The target is a carrier domain-containing protein, or possibly one domain of it: MGLDTVELVICIEKEFAIHIADQDAAQIFTVGQLCAYIELCQFTAHGFAVASQDSIYRRVVQILVGEFGIPAKKINRSARFIDDLGLD

The starting binder is a nanobody, numbered sequentially along its chain: QVQLQESGGGLVQAGGSLRLSCAASGTISSFTLDGWYRQAPGKQREWVAGITNNGVARYADFVKGRFTISRDNAKNTVFLQMNSLKPEDTAVYYCNRRDLDKPGYADPWGKGTQVTVSS

Predicted starting complex, target first:
């Protein structure tokens, strides 16, 4: 993983109070995949979805814009972190 | 609307195995979280296992090690392999698909399939 992707994982873990195992991170390539994974972690921890998918998506977008300077117009659920959003 | 149909339930002796299937009709999104849930009489429905469209799976603590969730995207079908069944696993099992394209809308449930584990 490049520096940006490591920093993204750390930001997501802190924001959502989860741990992202390296083997799971290796299967997450898009914003939408990350959001589904976060919700899966909520079910694992709580037995139910604590935050709505729209809330999860907005919080992920806020991290990408605020911490990584990615223009909001580039971000959608299909966007790939490396190929579309330019993270290393 | 997406329709979900569970199958594969039945009567089995303790220690036995069953494989549940959940066939979904309608559009498949890359951003779904599919899950199995169960409800015993007089109890609340509880989450059993979940799987993302790209194959990441997690399990409730009470069933981890005995059940395996999987999916076949070509058939739009989710499976629950249940091994080492116990009488306390007796419940109606439901599948549910959570779809990010419909935030705030009630996600569809199947009609359920009865699993009965005798001692």
């Amino acid at each position: 993983m490049g520096l940006d992707t490591v920093e993204l994982v750390i930001c997501i873990e802190k924001e959502f109070a989860i741990h992202i195992a390296d083997q799971d991170a290796a299967q997450i390539f898009t914003v939408g995949q990350l959001c589904a994974y976060i919700e899966l972690c909520q079910f694992t921890a709580h037995g139910f979805a604590v935050a709505s998918q729209d809330s999860i998506y907005r919080r992920v977008v806020q991290i990408l814009v605020g911490e990584f300077g990615i223009p909001a117009k580039k971000i959608n659920r299909s966007a790939r972190f490396i190929d579309d959003l330019g993270l290393d | 609307q997406v329709q979900l149909q569970e199958s594969g339930g039945g009567l089995v002796q303790a220690g036995g195995s069953l494989r549940l299937s959940c066939a979904a009709s309608g559009t498949i999104s890359s951003f779904t979280l599919d899950g199995w849930y169960r409800q015993a009489p007089g109890k609340q429905r509880e989450w059993v296992a979940g799987i993302t469209n790209n194959g990441v799976a997690r399990y409730a603590d009470f069933v981890k090690g005995r059940f395996t969730i999987s999916r076949d995207n070509a058939k739009n079908t989710v499976f629950l392999q249940m091994n080492s069944l116990k009488p306390e696993d007796t419940a109606v099992y439901y599948c549910n698909r959570r779809d990010l394209d419909k935030p705030g809308y009630a996600d569809p449930w199947g009609k359920g399939t009865q699993v009965t584990v005798s001692s």

The site is mostly helical. In the starting design, binder Leu33, Tyr37, Trp47, Thr52 and Val56 gather around a largely nonpolar patch formed by target Ala36, Tyr37, Leu40 and Phe43. Binder Arg58 and Arg98 form salt bridges with target Asp24 and Glu39 respectively, and binder Phe31 rests near target Arg77. Nothing here has been made or tested, so all structures and outcomes are computed.

Each step changes the binder, starting from the best design so far, and is judged against that design.

Step 1. Does arginine 98 to lysine favour or disfavour binding?

Prediction: it disfavours binding, and Arg98 stays. This CDR3 position keeps its salt bridge to target Glu39 and its contact with target Phe43. Binder Trp47 slips off target Gly47, but that hardly explains the result.

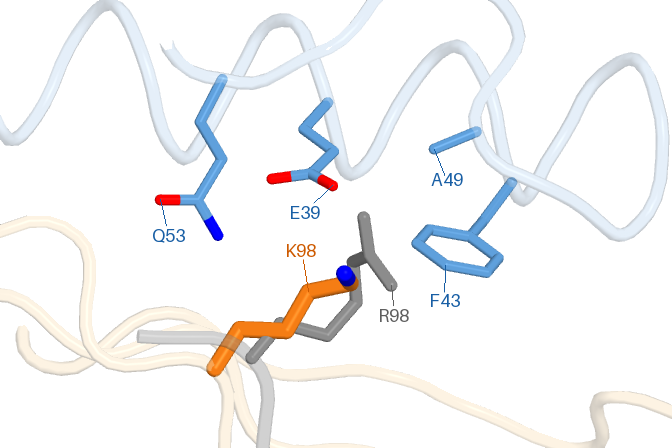
Arginine 98 to lysine near target Glu39 and Phe43, with the old side chain gray, the new one orange and the target's residues blue. Each close-up shows one of several predicted models, with close polar atoms joined by dashes; the discussion ignores those that don't recur across predictions.

Step 2. Does leucine 33 to isoleucine strengthen or weaken the complex?

Prediction: it weakens it, so Leu33 stays. In CDR1, leucine lies against target Glu39, Leu40 and Phe43. Isoleucine, branching closer to the backbone, reaches Ala36 and Glu39 but misses the large hydrophobic pair. Binder Arg98 also leaves target Phe43.

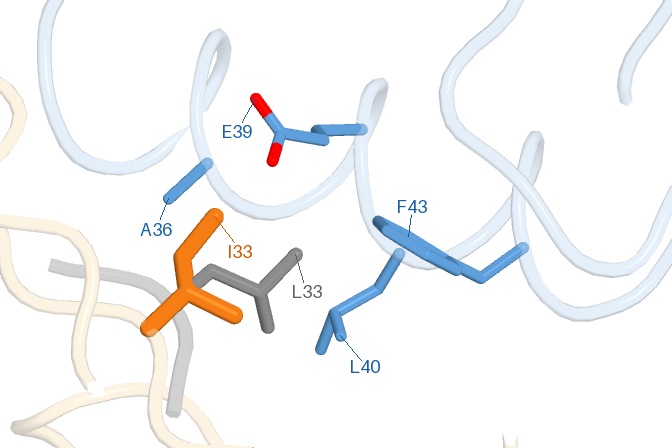
Leucine 33 to isoleucine beside target Ala36, Glu39, Leu40 and Phe43.

Step 3. How does the binder fare with phenylalanine 31 to tyrosine, leucine 33 to valine and alanine 57 to leucine?

Prediction: it probably falls far behind, and none is kept. Tyr31 preserves the contacts with target Gly32, Arg77 and Ser78, and position 57 still only grazes target Leu40. The short Val33 trades target Glu39, Leu40 and Phe43 for Ala36 alone, making it a suspect, though it is not tested separately.

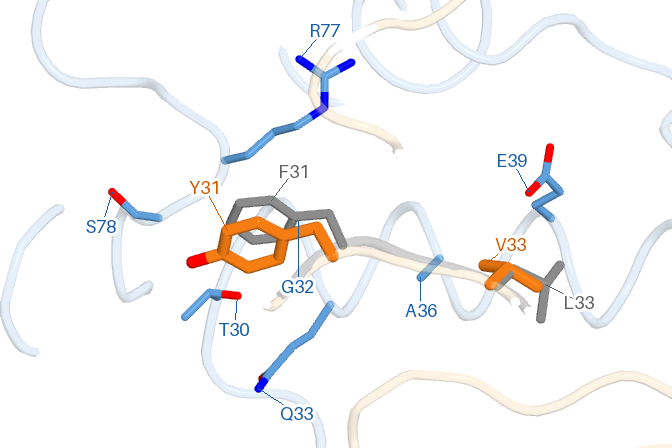
Phenylalanine 31 to tyrosine and leucine 33 to valine, with target Gly32, Ala36, Glu39 and Arg77.

Step 4. What do valine 56 to isoleucine, arginine 98 to lysine and proline 103 to leucine do for binding?

Prediction: they improve it, and all three carry forward. In CDR2, the longer Ile56 keeps target Gln27 and Tyr37, gives up Leu40, and reaches Asp24 and Ile28. Lys98 holds the bridge to target Glu39 but leaves Phe43. In CDR3, Leu103 settles against target Gln53, where proline merely brushed Asp54. Since Lys98 alone did worse, the gain plausibly comes from the other changes.

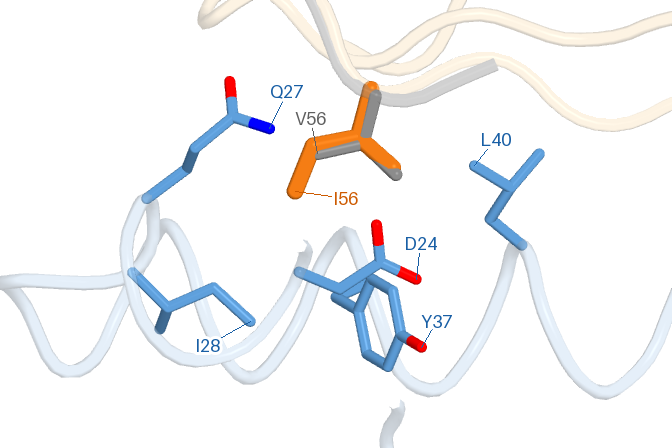
Valine 56 to isoleucine among target Asp24, Gln27, Ile28, Tyr37 and Leu40.

Step 5. Do arginine 58 to phenylalanine, leucine 100 to serine and leucine 103 to methionine favour or disfavour binding?

Prediction: they disfavour it and are dropped. In CDR2, Phe58 lies against target Tyr37, Leu40 and Cys41, but cannot make arginine's salt bridge to Asp24 or hydrogen bond to Tyr37. Ser100 loses leucine's packing with target Ala36 and Gln53 and the backbone hydrogen bond to Arg77. Met103 leaves target Gln53. Any of these losses could contribute.

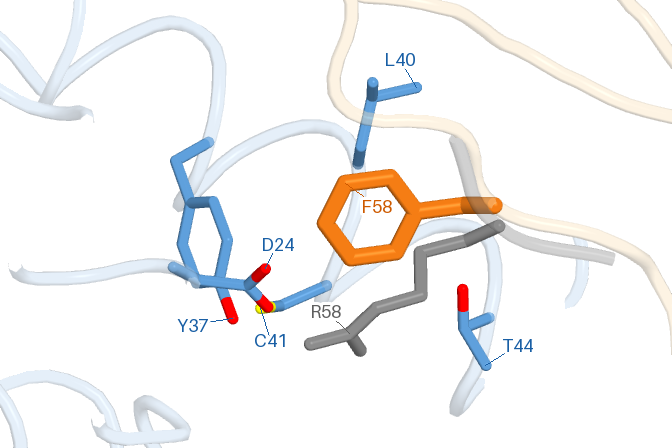
Arginine 58 to phenylalanine near target Asp24, Tyr37, Leu40 and Cys41.

Step 6. Do leucine 33 to tryptophan and leucine 100 to isoleucine strengthen or weaken the complex?

Prediction: they weaken it, and both leucines stay. Trp33 keeps leucine's partners, adds target Ala36 and hydrogen-bonds to Glu39. However, Ile100 touches only target Arg77, without the backbone hydrogen bond, and binder Phe31 loses target Gly32, Arg77 and Ser78. A local gain may be outweighed by disturbance nearby.

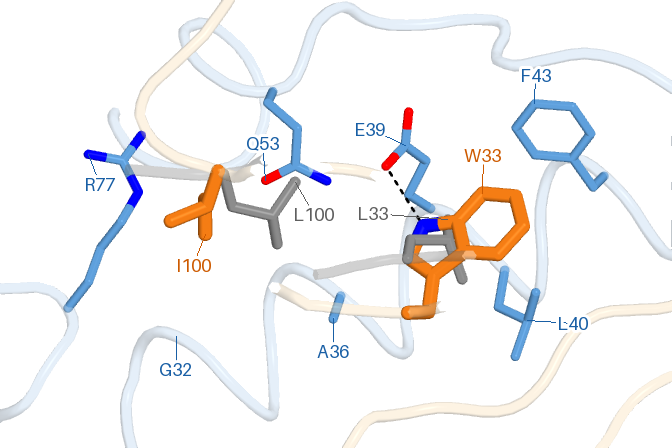
Leucine 33 to tryptophan and leucine 100 to isoleucine, with target Ala36, Glu39, Phe43 and Arg77.

Step 7. How does the binder compare after tyrosine 59 to phenylalanine and leucine 103 to phenylalanine?

Prediction: it probably matches the best design so far, which stands. Position 59 only skims target Thr44 either way. Phe103 gives up target Gln53 and hovers by Asp54 and Arg77, while binder Arg58 gains target Thr44 and binder Lys98 regains target Phe43.

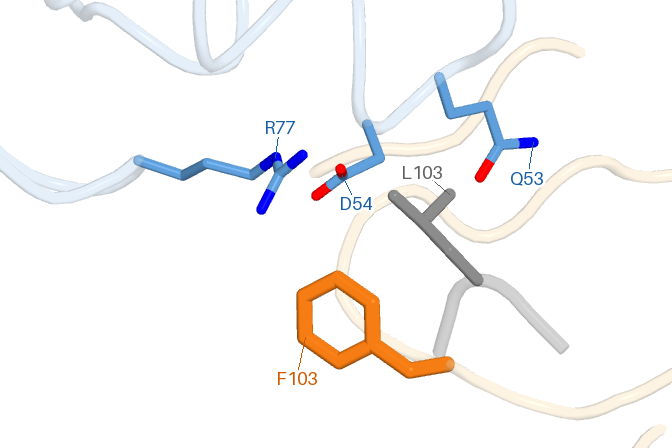
Leucine 103 to phenylalanine near target Gln53, Asp54 and Arg77.

Step 8. What does leucine 33 to isoleucine do for binding in this background?

Prediction: no clear effect, so Leu33 stays. Isoleucine again exchanges target Leu40 and Phe43 for Ala36. Unlike in step 2, no other contact is lost, which suggests that the cost depends on the neighbours.

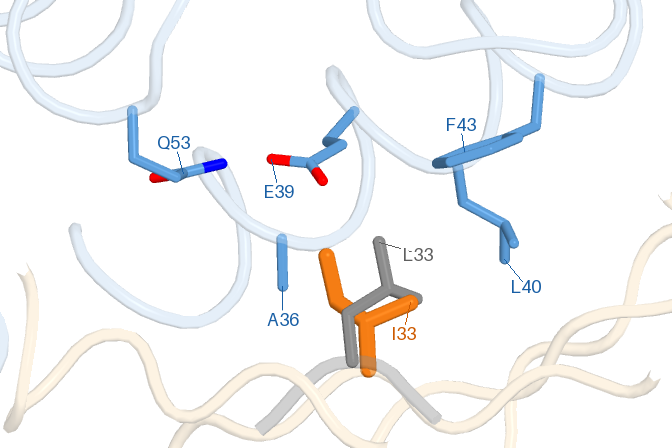
Leucine 33 to isoleucine with target Ala36, Glu39, Leu40 and Phe43.

Step 9. Do isoleucine 56 to methionine, leucine 100 to phenylalanine and leucine 103 to isoleucine favour or disfavour binding?

Prediction: they do neither and are not kept. The broad Phe100 ring adds target Cys35, Glu39 and Ile56, and Ile103 adds target Asp54. But Met56 loses target Gln27, binder Asn54 leaves target Gln33, and binder Lys98 loses its bridge to target Glu39. Gains and losses may cancel.

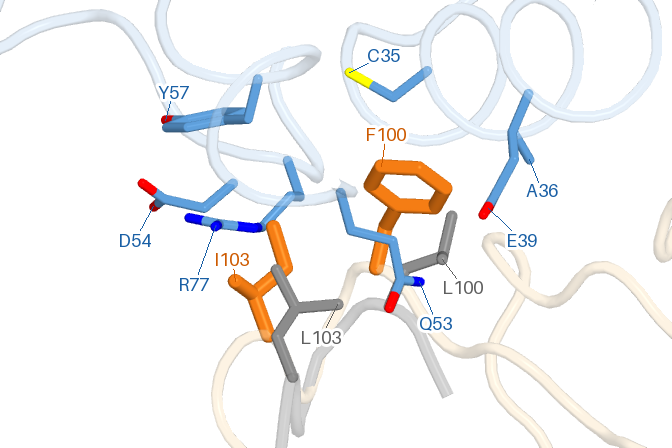
Leucine 100 to phenylalanine and leucine 103 to isoleucine, with target Cys35, Glu39, Gln53 and Asp54.

Step 10. Do glycine 50 to methionine, leucine 100 to glycine and leucine 103 to valine strengthen or weaken the complex?

Prediction: they weaken it and are discarded. In CDR2, Met50 reaches target Leu40 and Phe43, but binder Leu33 loses those same residues, as though displaced. Gly100 keeps the backbone hydrogen bond to target Arg77 but has no side chain to cover Ala36 and Gln53. Val103 also falls short of target Gln53.

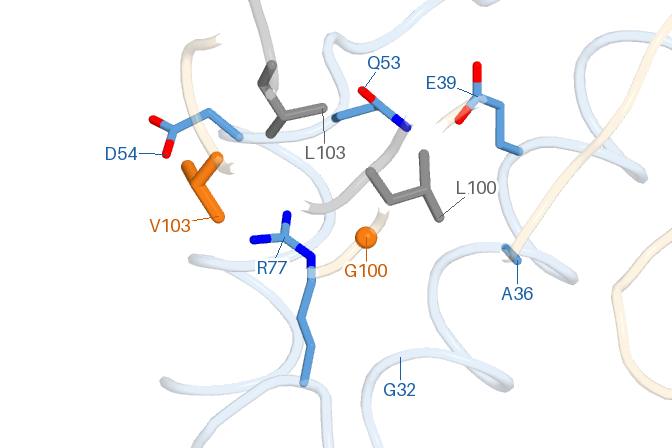
Leucine 100 to glycine and leucine 103 to valine near target Ala36, Gln53 and Arg77.

Step 11. How does the binder fare with alanine 57 to valine and tyrosine 59 to glycine?

Prediction: probably about the same, and neither is kept. Before and after, these CDR2 positions only brush target Leu40 and Thr44 respectively, which may be why even removing a whole ring matters little.

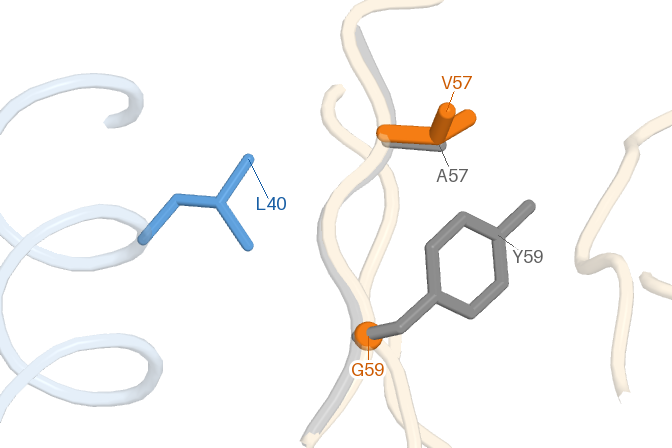
Alanine 57 to valine and tyrosine 59 to glycine, with target Leu40.

Step 12. What does arginine 58 to lysine do for binding?

Prediction: it improves it, and Lys58 carries forward. The salt bridge to target Asp24 and the packing with Leu40 survive, while the hydrogen bond to target Tyr37 becomes a packing contact. Lysine's slimmer tip may fit more easily beside that ring.

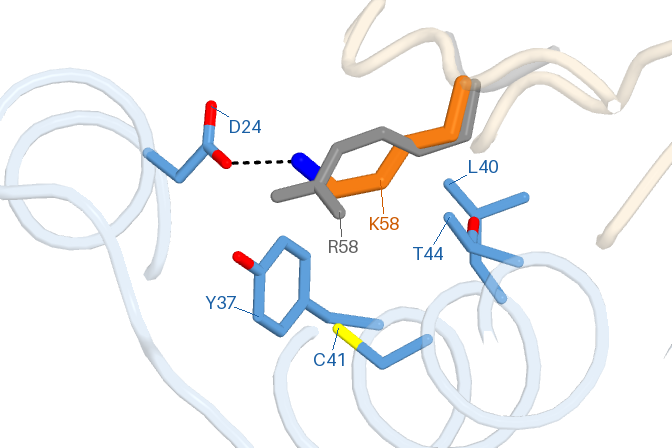
Arginine 58 to lysine among target Asp24, Tyr37 and Leu40.

Step 13. Do threonine 52 to tryptophan, lysine 58 to methionine and tyrosine 59 to asparagine favour or disfavour binding?

Prediction: they strongly disfavour it and are dropped. The binder can no longer be placed reliably, so its new contacts are unknown. Tryptophan may be too bulky where threonine meets target Ala36, and methionine cannot pair with target Asp24, but the blame cannot be assigned.

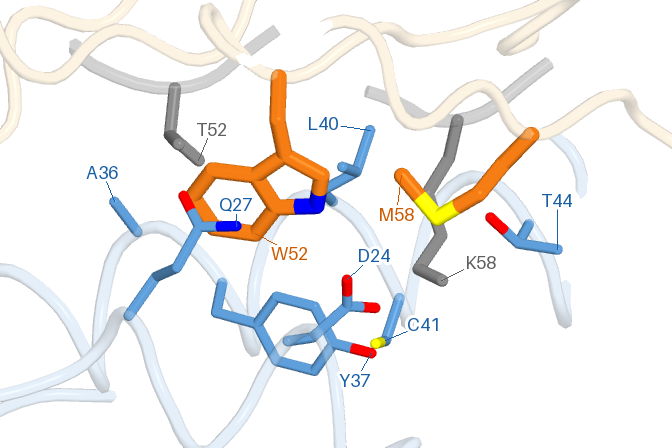
Threonine 52 to tryptophan and lysine 58 to methionine, with target Asp24, Ala36 and Tyr37.

Step 14. Does threonine 52 to serine strengthen or weaken the complex?

Prediction: it weakens it, so Thr52 stays. Without threonine's methyl group, this CDR2 residue scarcely reaches target Ala36. Binder Leu33 and Leu100 also lose target Phe43 and Cys35 respectively, suggesting that the methyl helps seat the binder.

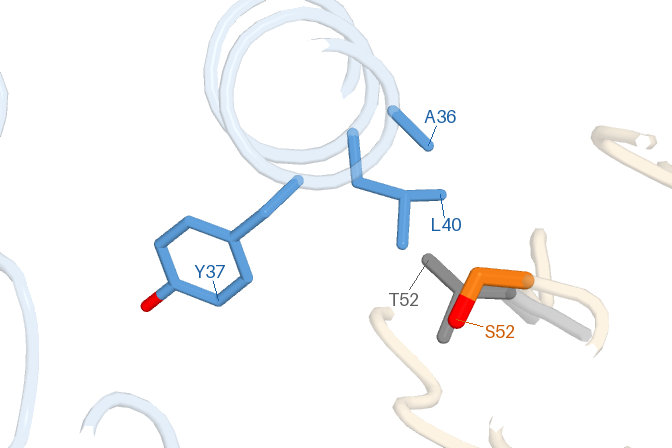
Threonine 52 to serine beside target Ala36 and Leu40.

Step 15. How does the binder compare after isoleucine 56 to valine?

Prediction: it probably does worse, and Ile56 stays. Valine keeps target Gln27 and Tyr37 but loses Asp24 and Ile28. This reversal isolates one change from step 4 and supports the value of isoleucine's extra reach.

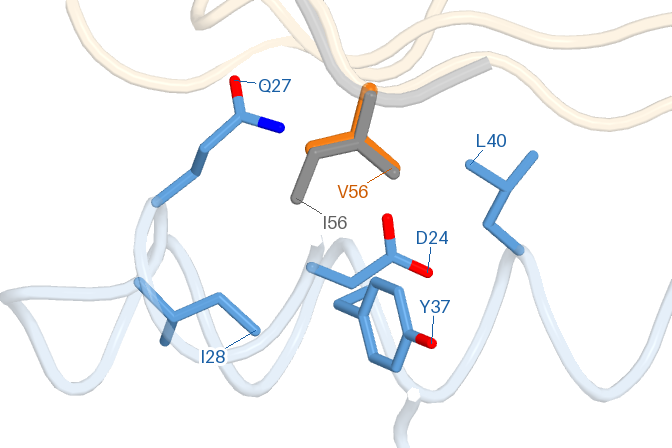
Isoleucine 56 to valine near target Asp24, Gln27, Ile28 and Tyr37.

Step 16. What do phenylalanine 31 to isoleucine and asparagine 53 to serine do for binding?

Prediction: they improve it, and both carry forward. In CDR1, the smaller Ile31 keeps target Gly32 and Arg77 but releases Gln33 and Ser78. Position 53, in CDR2, has no lasting contact either way. The contacts do not explain the gain, and neither change can claim it alone.

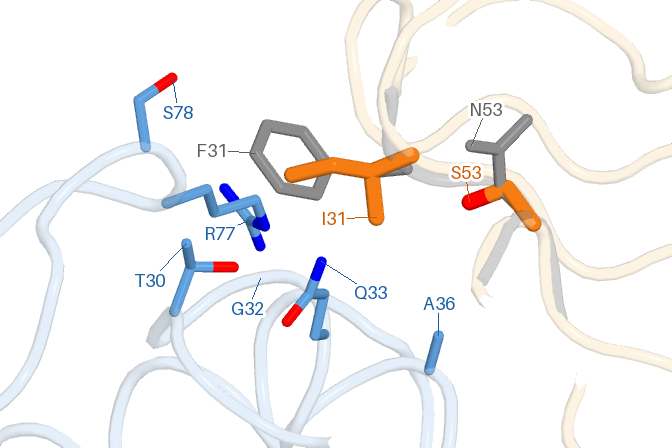
Phenylalanine 31 to isoleucine and asparagine 53 to serine, with target Gly32, Gln33, Arg77 and Ser78.

Step 17. With Ile31 in place, does leucine 33 to isoleucine favour or disfavour binding?

Prediction: it does neither, and Leu33 stays. Isoleucine once more leaves target Leu40 and Phe43, and its contact with Ala36 may compensate.

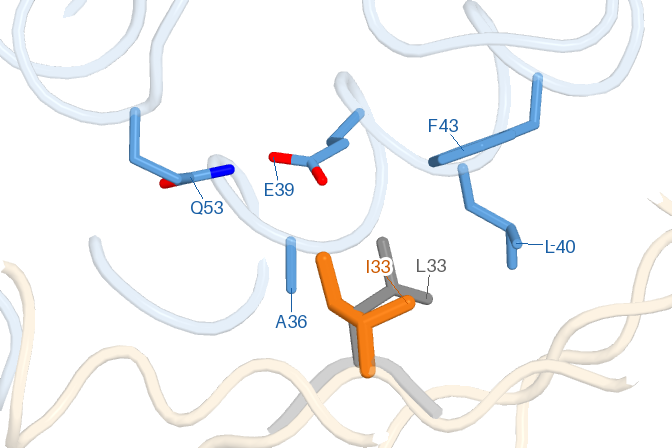
Leucine 33 to isoleucine near target Ala36, Glu39, Leu40 and Phe43.

Step 18. Do isoleucine 28 to proline and leucine 33 to isoleucine strengthen or weaken the complex?

Prediction: they do neither and are not kept. Ile33 makes its usual exchange. Binder position 28, in CDR1, stays out of steady contact, so proline appears to be tolerated there.

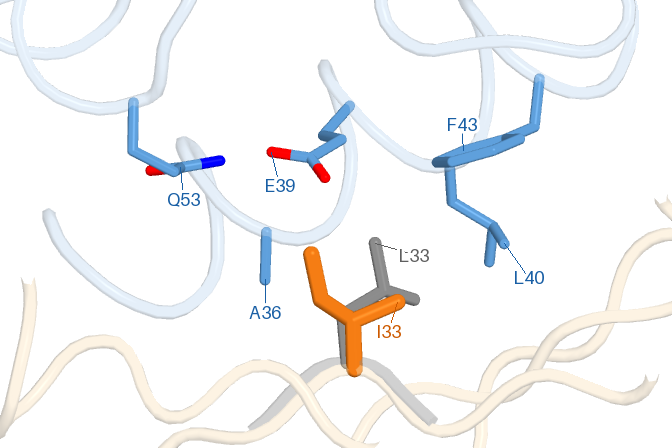
Leucine 33 to isoleucine alongside target Ala36, Glu39, Leu40 and Phe43.

Step 19. How does the binder fare with lysine 58 to glutamine?

Prediction: it probably holds level, and Lys58 stays. Glutamine loses the bridge to target Asp24 and the packing with Tyr37 and Cys41, but keeps Leu40 and hydrogen-bonds to Thr44. The salt bridge thus seems replaceable by another polar contact.

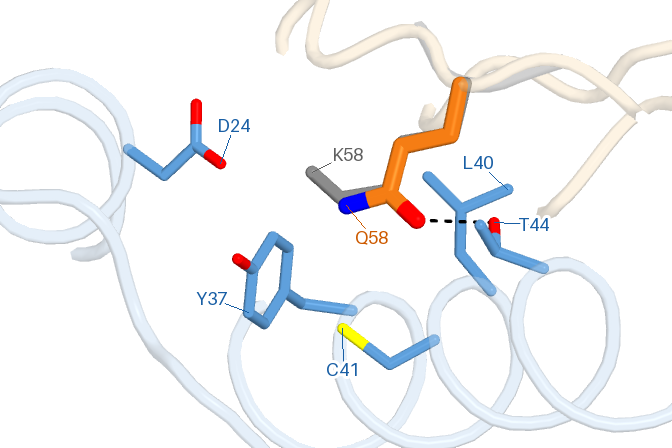
Lysine 58 to glutamine among target Asp24, Tyr37, Leu40 and Thr44.

The best design overall comes from step 16: QVQLQESGGGLVQAGGSLRLSCAASGTISSITLDGWYRQAPGKQREWVAGITSNGIAKYADFVKGRFTISRDNAKNTVFLQMNSLKPEDTAVYYCNRKDLDKLGYADPWGKGTQVTVSS

It differs from the start at binder Ile31, Ser53, Ile56, Lys58, Lys98 and Leu103, and is predicted to bind far better, with a confidently modelled interface.

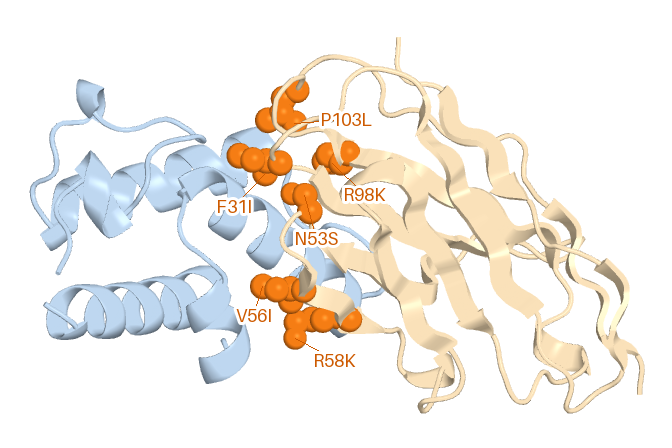
The final complex, with the target pale blue, the binder pale orange and the side chains that differ from the start as orange spheres.

What does this target want? The predictions favour close nonpolar packing along its helical face. Binder Leu33, with framework Tyr37 and Trp47, covers target Phe43; isoleucine at 33 is at best equal. Binder Thr52 suits target Ala36, and binder Ile56 reaches target Ile28 while resting on target Tyr37. A sizeable hydrophobic residue at binder position 100 covers target Ala36 and Gln53.

Around this core, the predictions favour a slender polar side chain at binder position 58, either lysine facing target Asp24 or glutamine facing target Thr44. The best design also keeps a positive charge at 98 opposite target Glu39. Binder Ile31, Ser53 and Leu103 succeed only in combinations, so their separate value is uncertain, while positions 28, 57 and 59 look peripheral.

The predictions discourage shortening binder residues 52 or 56. They also count against combinations that shrink position 100, make 58 nonpolar, or put bulky side chains at 33, 50 or 52, where new contacts can come at the expense of existing ones.